# Side-chain swaps in a minibinder against a bacterial Rrf2 family regulator

The target was a bacterial Rrf2 family transcriptional regulator.

Target sequence: MNTSSRFTVGIHILTLLAYGGGEAMTSEYMAGSVNTNPVVIRRLLSLLRAARLVTSQGGPGGGWQLARPARGITLRDVYLATEGNTLFPMHPNAPNPRCPVGSTIQSALSGHFDDARHALEQQLGQTTIADLVQEVKTQPR

Starting binder sequence: SARLRARARKHFEDYKDLRRMIKDPEMLELLGPGLSSSLSAEEIFATMVQWAREDGYDEEFIELFREEFEAWKRAR

The predicted pose of the binder on its target:
């Protein structure tokens, strides 16, 4: 069960990178915007890079930037990068195979849990980082 | 250079922050899978070296960061 704000912070990072028009941005700047420890930002950038959502460049003028256009990054992409795929983990001990319920319950639940996960991912797949940037730019102050 | 050395000192301050954060269950949850409260000082250092390389820092920076770590260990 994911109870952390990794997903939200990941979205904030990508929205900052997109809002800045594609210019490279430092982890220190992003930590200031999110209002969190730079270590959290660096950890999330590592996860986002592993998912091919951001890249970095060293040297003067270096920093982090989107690896692909903001219109091509969905909230589903960020969710998978920051929270992984296990929504409802099964009990680690295999149920009793000699019990009619024990022998079938995990298989029966897996389809229902897959349906729930797909519905969540489908909803998240409908919003892009570009959509969020537009929403930010059009919000009343 | 003095600027690179200052950055290495900041990276070492972040190292100390990471050490504290992995001992706090709420902060560890925020950092996500792949980090553990049982990581040793050396394993945390290795993680921070990896992050520095991902950020594009070269071996000169890594050596300055290592100097901070080793000096800190001796002072303990």
């Amino acid at each position: 069960m994911n109870t952390s704000s990794r997903f939200t912070v990941g979205i904030h990072i990508l929205t900052l990178l997109a809002y800045g028009g594609g210019e490279a941005m430092t982890s220190e700047y992003m930590a200031g915007s999110v209002n969190t420890n730079p270590v959290v930002i660096r950890r999330l950038l590592s996860l986002l890079r592993a998912a091919r959502l951001v890249t970095s460049q060293g040297g003067p003028g270096g920093g982090w930037q989107l690896a692909r256009p903001a219109r091509g990054i969905t909230l589903r992409d960020v969710y998978l990068a920051t929270e992984g795929n296990t929504l409802f983990p099964m009990h680690p001990n295999a149920p009793n195979p000699r019990c009619p319920v024990g022998s079938t319950i995990q298989s029966a639940l897996s389809g229902h849990f897959d349906d729930a996960r797909h519905a969540l991912e489908q909803q998240l797949g409908q919003t892009t980082i570009a959509d969020l940037v537009q929403e930010v730019k059009t919000q009343p102050r | 250079s003095a600027r690179l050395r200052a950055r290495a000192r900041k990276h070492f301050e972040d190292y100390k922050d990471l050490r504290r954060m992995i001992k706090d269950p709420e902060m560890l949850e925020l950092l996500g899978p792949g980090l553990s409260s049982s990581l040793s000082a050396e394993e945390i250092f290795a993680t921070m070296v990896q992050w520095a390389r991902e950020d594009g820092y070269d071996e000169e920076f890594i050596e300055l960061f290592r100097e901070e770590f080793e000096a800190w260990k001796r002072a303990r």

All structures and effects on binding were computed, and none was tested by experiment.

## 1. L30W and D55W

The starting binder, the first template, was changed from L to W at position 30 and D to W at position 55. Predicted affinity decreased sharply. L30 had rested against target V40, and D55 had hydrogen-bonded to target W64. Two bulky rings may have crowded these sites, but the variant could not be placed reliably.

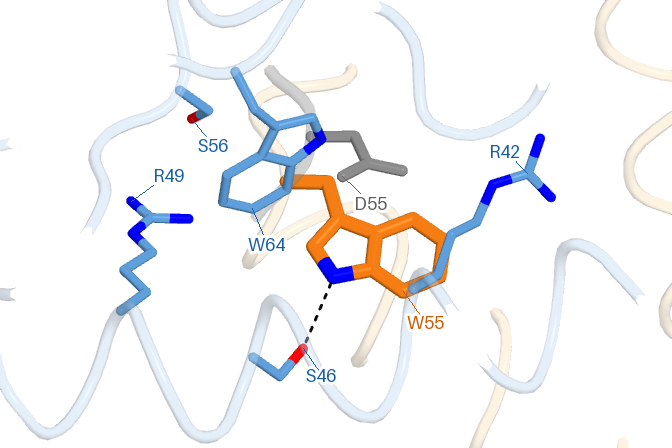
D55W near target R42, S46 and W64, with the old side chain gray, the new one orange and target residues blue. Dashes in these pictures mark polar contacts in a single prediction; the text follows the consensus of the predictions, so the two can differ.

## 2. L35D and W51S

The swaps were L to D at position 35 and W to S at position 51. As a result, modeled affinity fell steeply. L35 had leaned on target R43, while W51 had covered target V39, R42 and R43. No dependable pose emerged, plausibly because small polar residues could not replace that nonpolar surface.

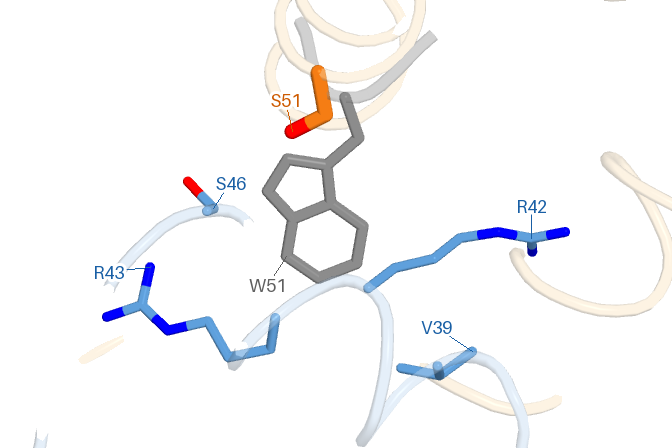
W51S overlaid on the template's pose, near target V39, R42 and R43.

## 3. L30P and D55Q

This variant combined L to P at position 30 with D to Q at position 55. It was predicted to be a much poorer binder, and its placement was uncertain. Proline may have distorted the binder's second helix where it met target V40, though the change opposite target W64 could also have mattered.

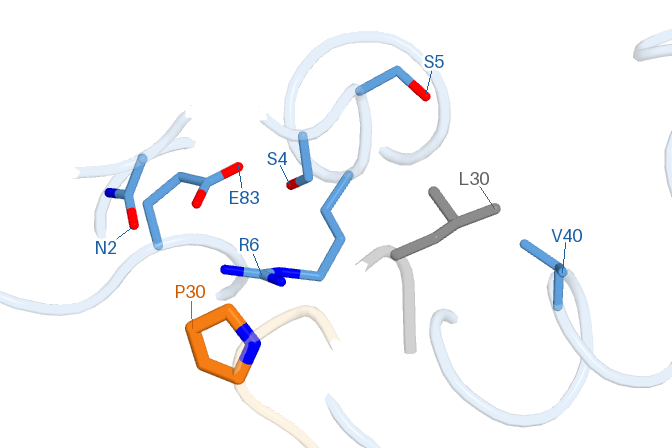
L30P overlaid on the template's pose, near target S5, R6 and V40.

## 4. L18K and E29Q

With L to K at position 18 and E to Q at position 29, expected affinity dropped far below the template's. L18 had touched target V39, and E29 had shared a backbone hydrogen bond with target R6. No reliable pose was found; lysine beside a nonpolar valine was one possible cause.

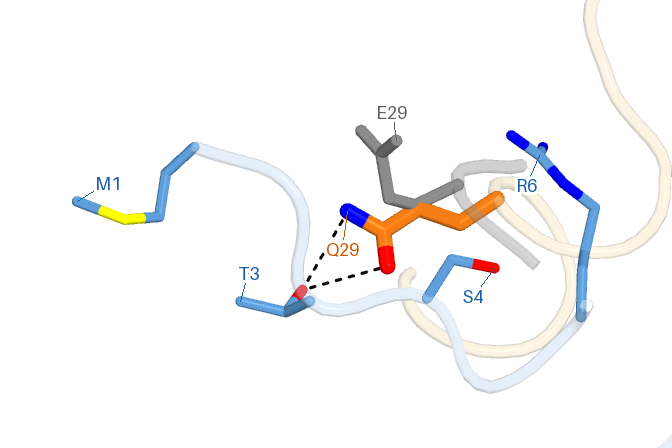
E29Q near target T3, S4 and R6.

## 5. D14Y and D55N

The swaps were D to Y at position 14 and D to N at position 55. The variant's computed affinity decreased. D14 had contacted target V39 and formed a salt bridge with target R42. Removing two negative charges probably suited this arginine-rich surface poorly, although the pose was too uncertain to confirm it.

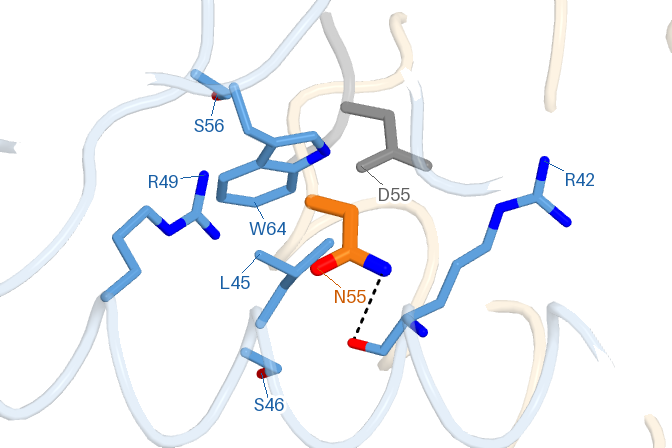
D55N near target R42, S46 and W64.

## 6. Q50K and W51F

In the binder's third helix, the swaps were Q to K at position 50 and W to F at position 51. Together they raised predicted affinity greatly, and this variant became the template.

Q50 had lacked a stable partner, whereas K50 hydrogen-bonded to target S46. F51 gave up tryptophan's contact with target V39 but still lay against target R42 and R43, whose long side chains suit an aromatic face. Binder L30, M48 and E54 gained contacts with target S5, V39 and S46, respectively. The smaller ring may have allowed closer seating, but neither swap was tested alone.

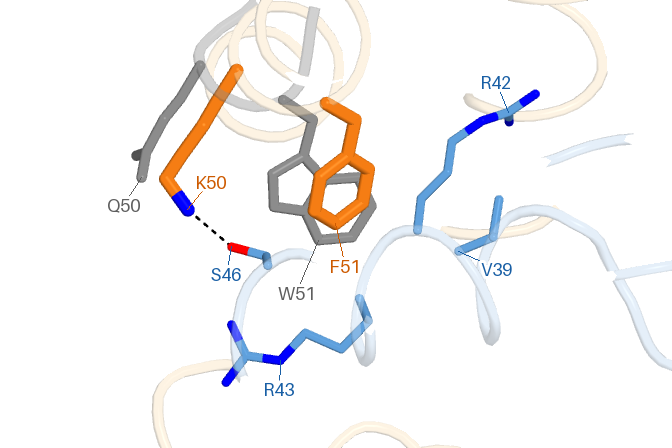
W51F and Q50K near target V39, R42, R43 and S46.

## 7. E29L and E54D

This variant carried E to L at position 29 and E to D at position 54. The models judged it a far weaker binder. L29 kept the backbone hydrogen bond to target R6. D54 kept the salt bridge to target R49 and contact with W64, but lost the hydrogen bonds to target S46 and S56, suggesting that aspartate was too short.

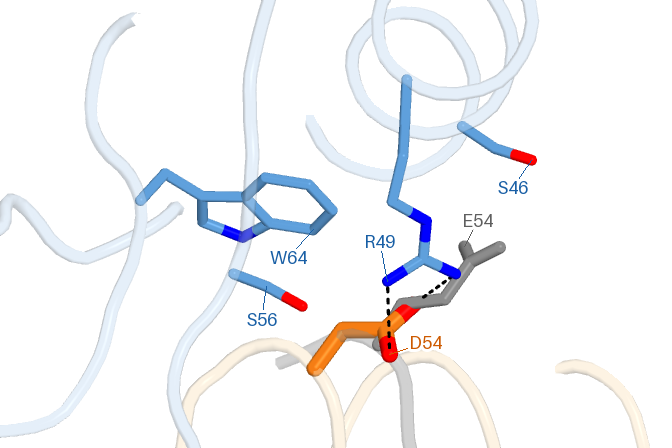
E54D near target S46, R49, S56 and W64.

## 8. G34E and F51E

After G to E at position 34 and F to E at position 51, predicted affinity was greatly diminished. Both glutamates formed salt bridges with target R43, which G34 had only grazed. However, the binder shifted, position 51 left target R42, and binder P33 lost its backbone hydrogen bond to R43. Charge pairing apparently could not replace the original fit.

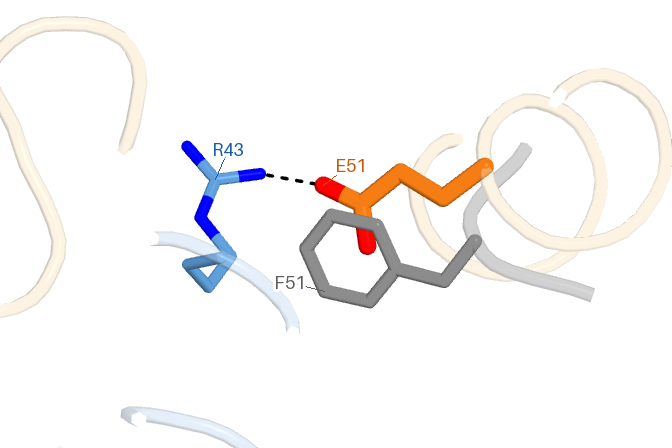
F51E near target R43, with the template overlaid on the new pose.

## 9. E29W and P33Q

The swaps were E to W at position 29 and P to Q at position 33. Modeled affinity decreased markedly, with no trustworthy pose. The original residues had made backbone hydrogen bonds with target R6 and R43, respectively. Added bulk or the loss of proline's rigidity may have disturbed that geometry.

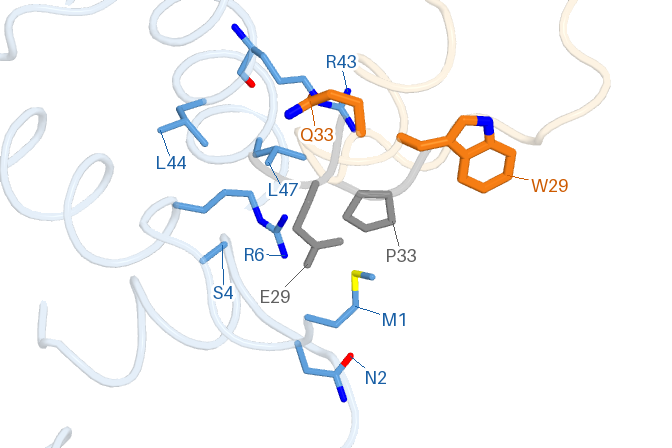
E29W and P33Q overlaid on the template's pose, near target R6 and R43.

## 10. G32E and F51M

The template received G to E at position 32 and F to M at position 51. Expected affinity consequently fell a long way, and the binder's position was unresolved. G32, at the fringe of target R6 and R43, may have permitted a tight turn, while flexible methionine may have covered target R42 and R43 less well than a ring.

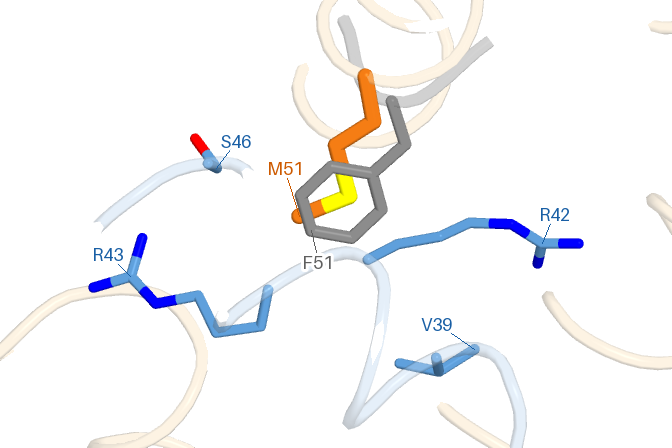
F51M overlaid on the template's pose, near target R42 and R43.

## 11. L35F and D55E

This variant paired L to F at position 35 with D to E at position 55. It was predicted to be a better binder and became the template.

F35 lay against target R43, as leucine had, but offered a broader face. E55 preserved aspartate's hydrogen bond to target S27 and salt bridge with R42. It traded a hydrogen bond to target W64 for packing and no longer sat near the like-charged target E28, although binder D14 now did. Binder M21 gained target N37 and F51 gained target S46, while L31 lost target V40, M48 lost its packing with target V39, and E54 lost its salt bridge to target R49. Either swap could have driven the net gain.

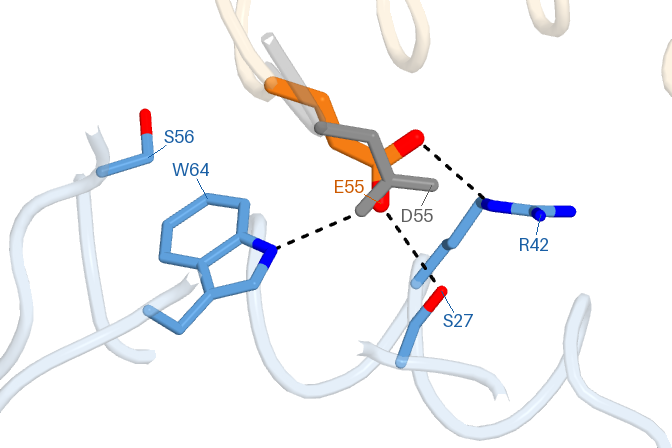
D55E near target S27, R42 and W64.

## 12. M21P and F51R

With M to P at position 21 and F to R at position 51, computed affinity sank well below the template's. M21 had covered target N37 and V39. No credible pose remained: proline may have disrupted the binder's first helix, and R51 would have faced the positive charges of target R42 and R43.

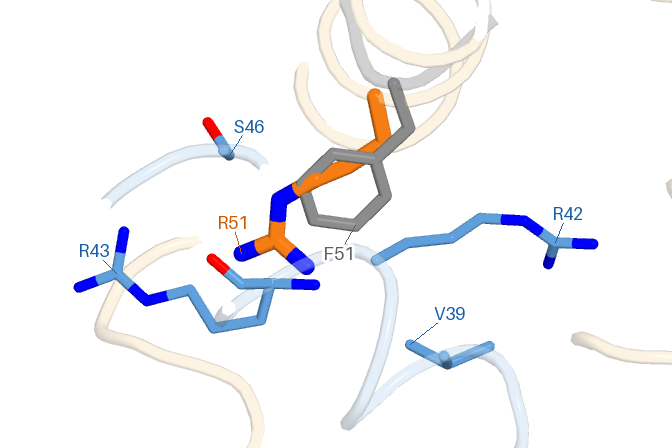
F51R overlaid on the template's pose, near target R42 and R43.

## 13. R7Y and M48D

The swaps were R to Y at position 7 and M to D at position 48. Predicted affinity decreased substantially. Y7 touched target P60 but surrendered arginine's salt bridge to target E28. D48 found no lasting partner where methionine had skimmed target V39 and R42, and binder M21 lost V39. Both charge pairing and nonpolar cover may have suffered.

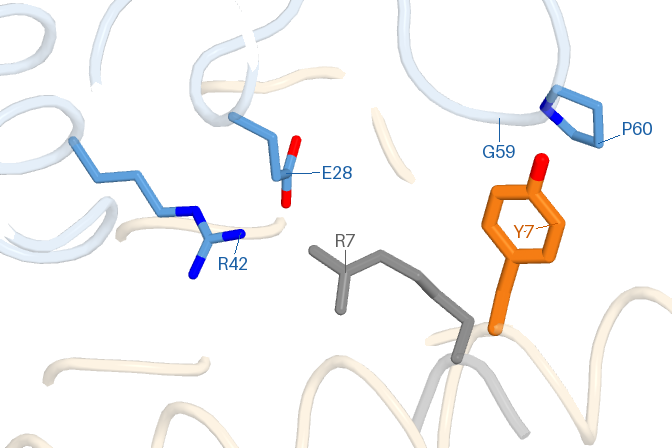
R7Y near target E28, R42 and P60.

## 14. D14W and L31R

The template was changed from D to W at position 14 and L to R at position 31. This brought a large fall in modeled affinity. In a shifted pose, W14 lay along target T36, N37 and P38, without the salt bridge to R42. R31 left target R43, perhaps through repulsion, for a backbone hydrogen bond with target R6. The new contacts apparently did not compensate.

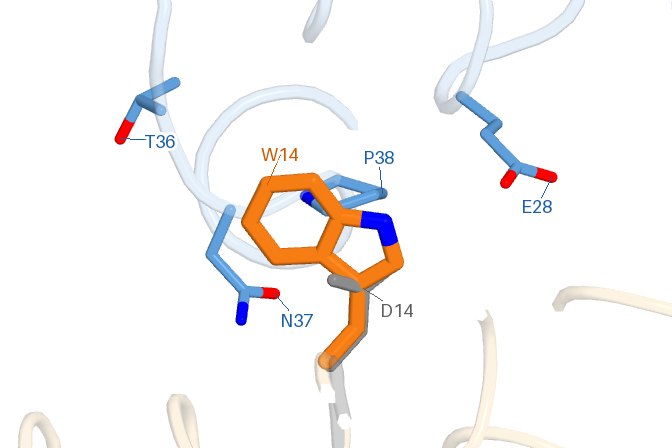
D14W near target T36, N37 and P38, with the template overlaid on the new pose.

## 15. G32D and E54Y

This variant carried G to D at position 32 and E to Y at position 54. The predicted result was a severely impaired binder. D32 gained a backbone hydrogen bond with target R6, and Y54 lay against target S46, R49 and W64. Yet both binder positions 50 and 54 lost their hydrogen bonds to S46, again suggesting that this serine needed polar partners.

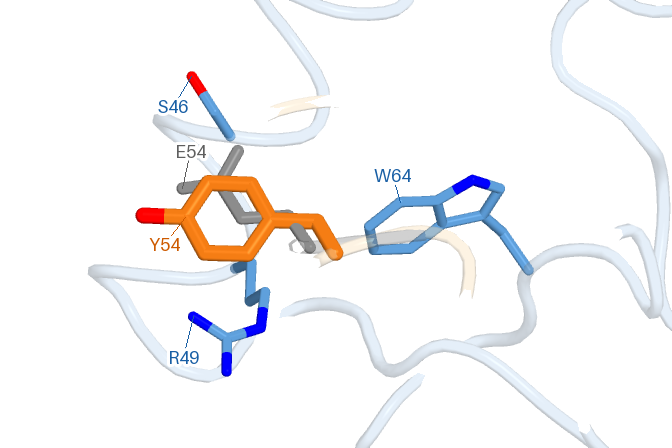
E54Y near target S46, R49 and W64.

## 16. D14E and M48D

After D to E at position 14 and M to D at position 48, expected affinity was lower than the template's. E14 kept the salt bridge to target R42 and stayed near target E28, but touched target P38 instead of V39. D48 again lacked a partner. Reduced cover of V39 was a possible cause, though the shared M48D swap was never isolated.

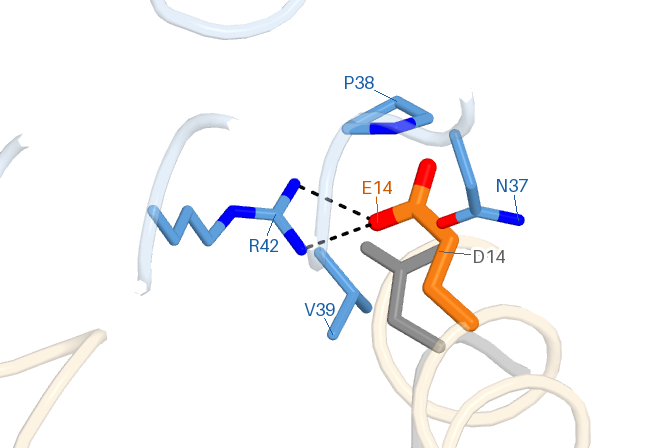
D14E near target P38, V39 and R42.

## 17. G32N and P33G

In the binder's loop, the swaps were G to N at position 32 and P to G at position 33. Computed affinity decreased steeply. Neither new residue held the target, the backbone hydrogen bond from position 33 to target R43 vanished, and the binder moved. The glycine–proline pair had probably shaped the turn.

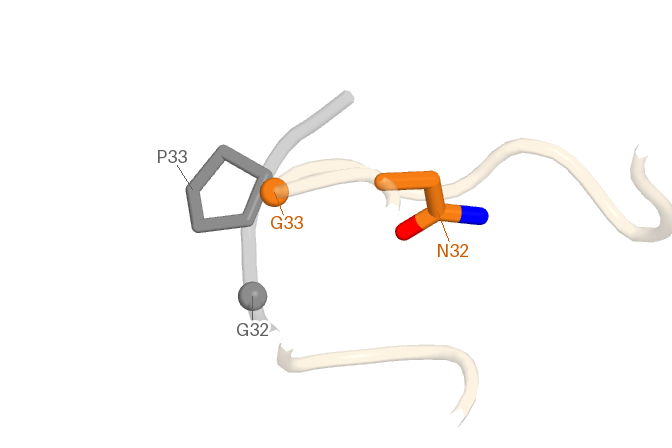
G32N and P33G, with the template overlaid on the new pose and no target residue close enough to draw.

## 18. R7N and L18T

The swaps were R to N at position 7 and L to T at position 18. They reduced predicted affinity heavily. N7 lost the salt bridge to target E28, and T18 scarcely reached target V39. The pose shifted, and binder K50 lost its hydrogen bond to target S46. Both replacements seemed too short for their partners.

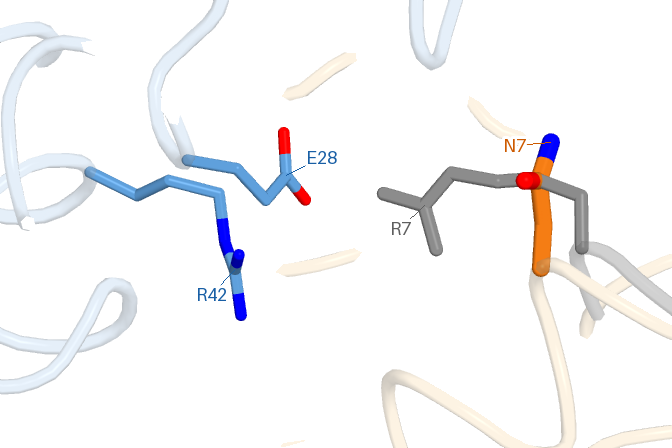
R7N near target E28 and R42.

## What the predictions favored

The best design was variant 11, carrying L35F, Q50K, W51F and D55E. It had a confidently modeled interface and far higher predicted affinity than the starting binder.

Final binder sequence: SARLRARARKHFEDYKDLRRMIKDPEMLELLGPGFSSSLSAEEIFATMVKFAREEGYDEEFIELFREEFEAWKRAR

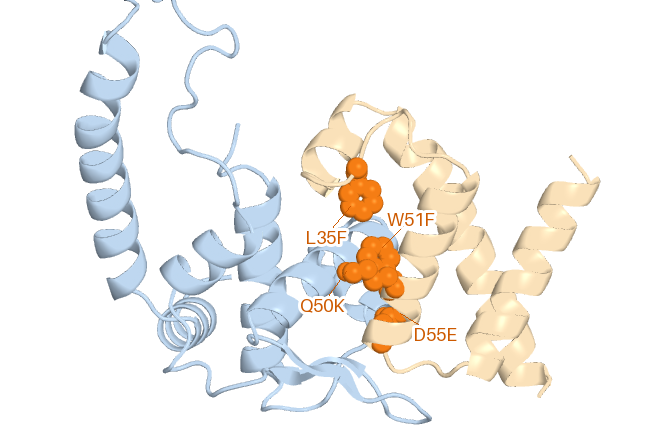
The final complex, with the target pale blue, the binder pale orange and side chains differing from the start as orange spheres.

Because swaps came in pairs, preferences at single positions remained inferences. The predictions favored aromatic cover of the target's arginines, with binder F51 against R42 and R43 and binder F35 against R43, flanked by acidic D14 and E55 pairing with R42. They also favored nonpolar binder L18 and M21 at target V39, L30 at target V40 and L31 at target R43. Long polar side chains suited the edges: binder K50 and E54 at target S46, and binder R7 at target E28. Binder G32 and P33 appeared best preserved as a turn.

The models disfavored proline in the contacting helices, shorter residues at binder positions 7, 18 and 54, and nonaromatic residues at position 51. Extra salt bridges or packing did not raise predicted affinity when they came with a displaced binder or lost hydrogen bonds to target S46.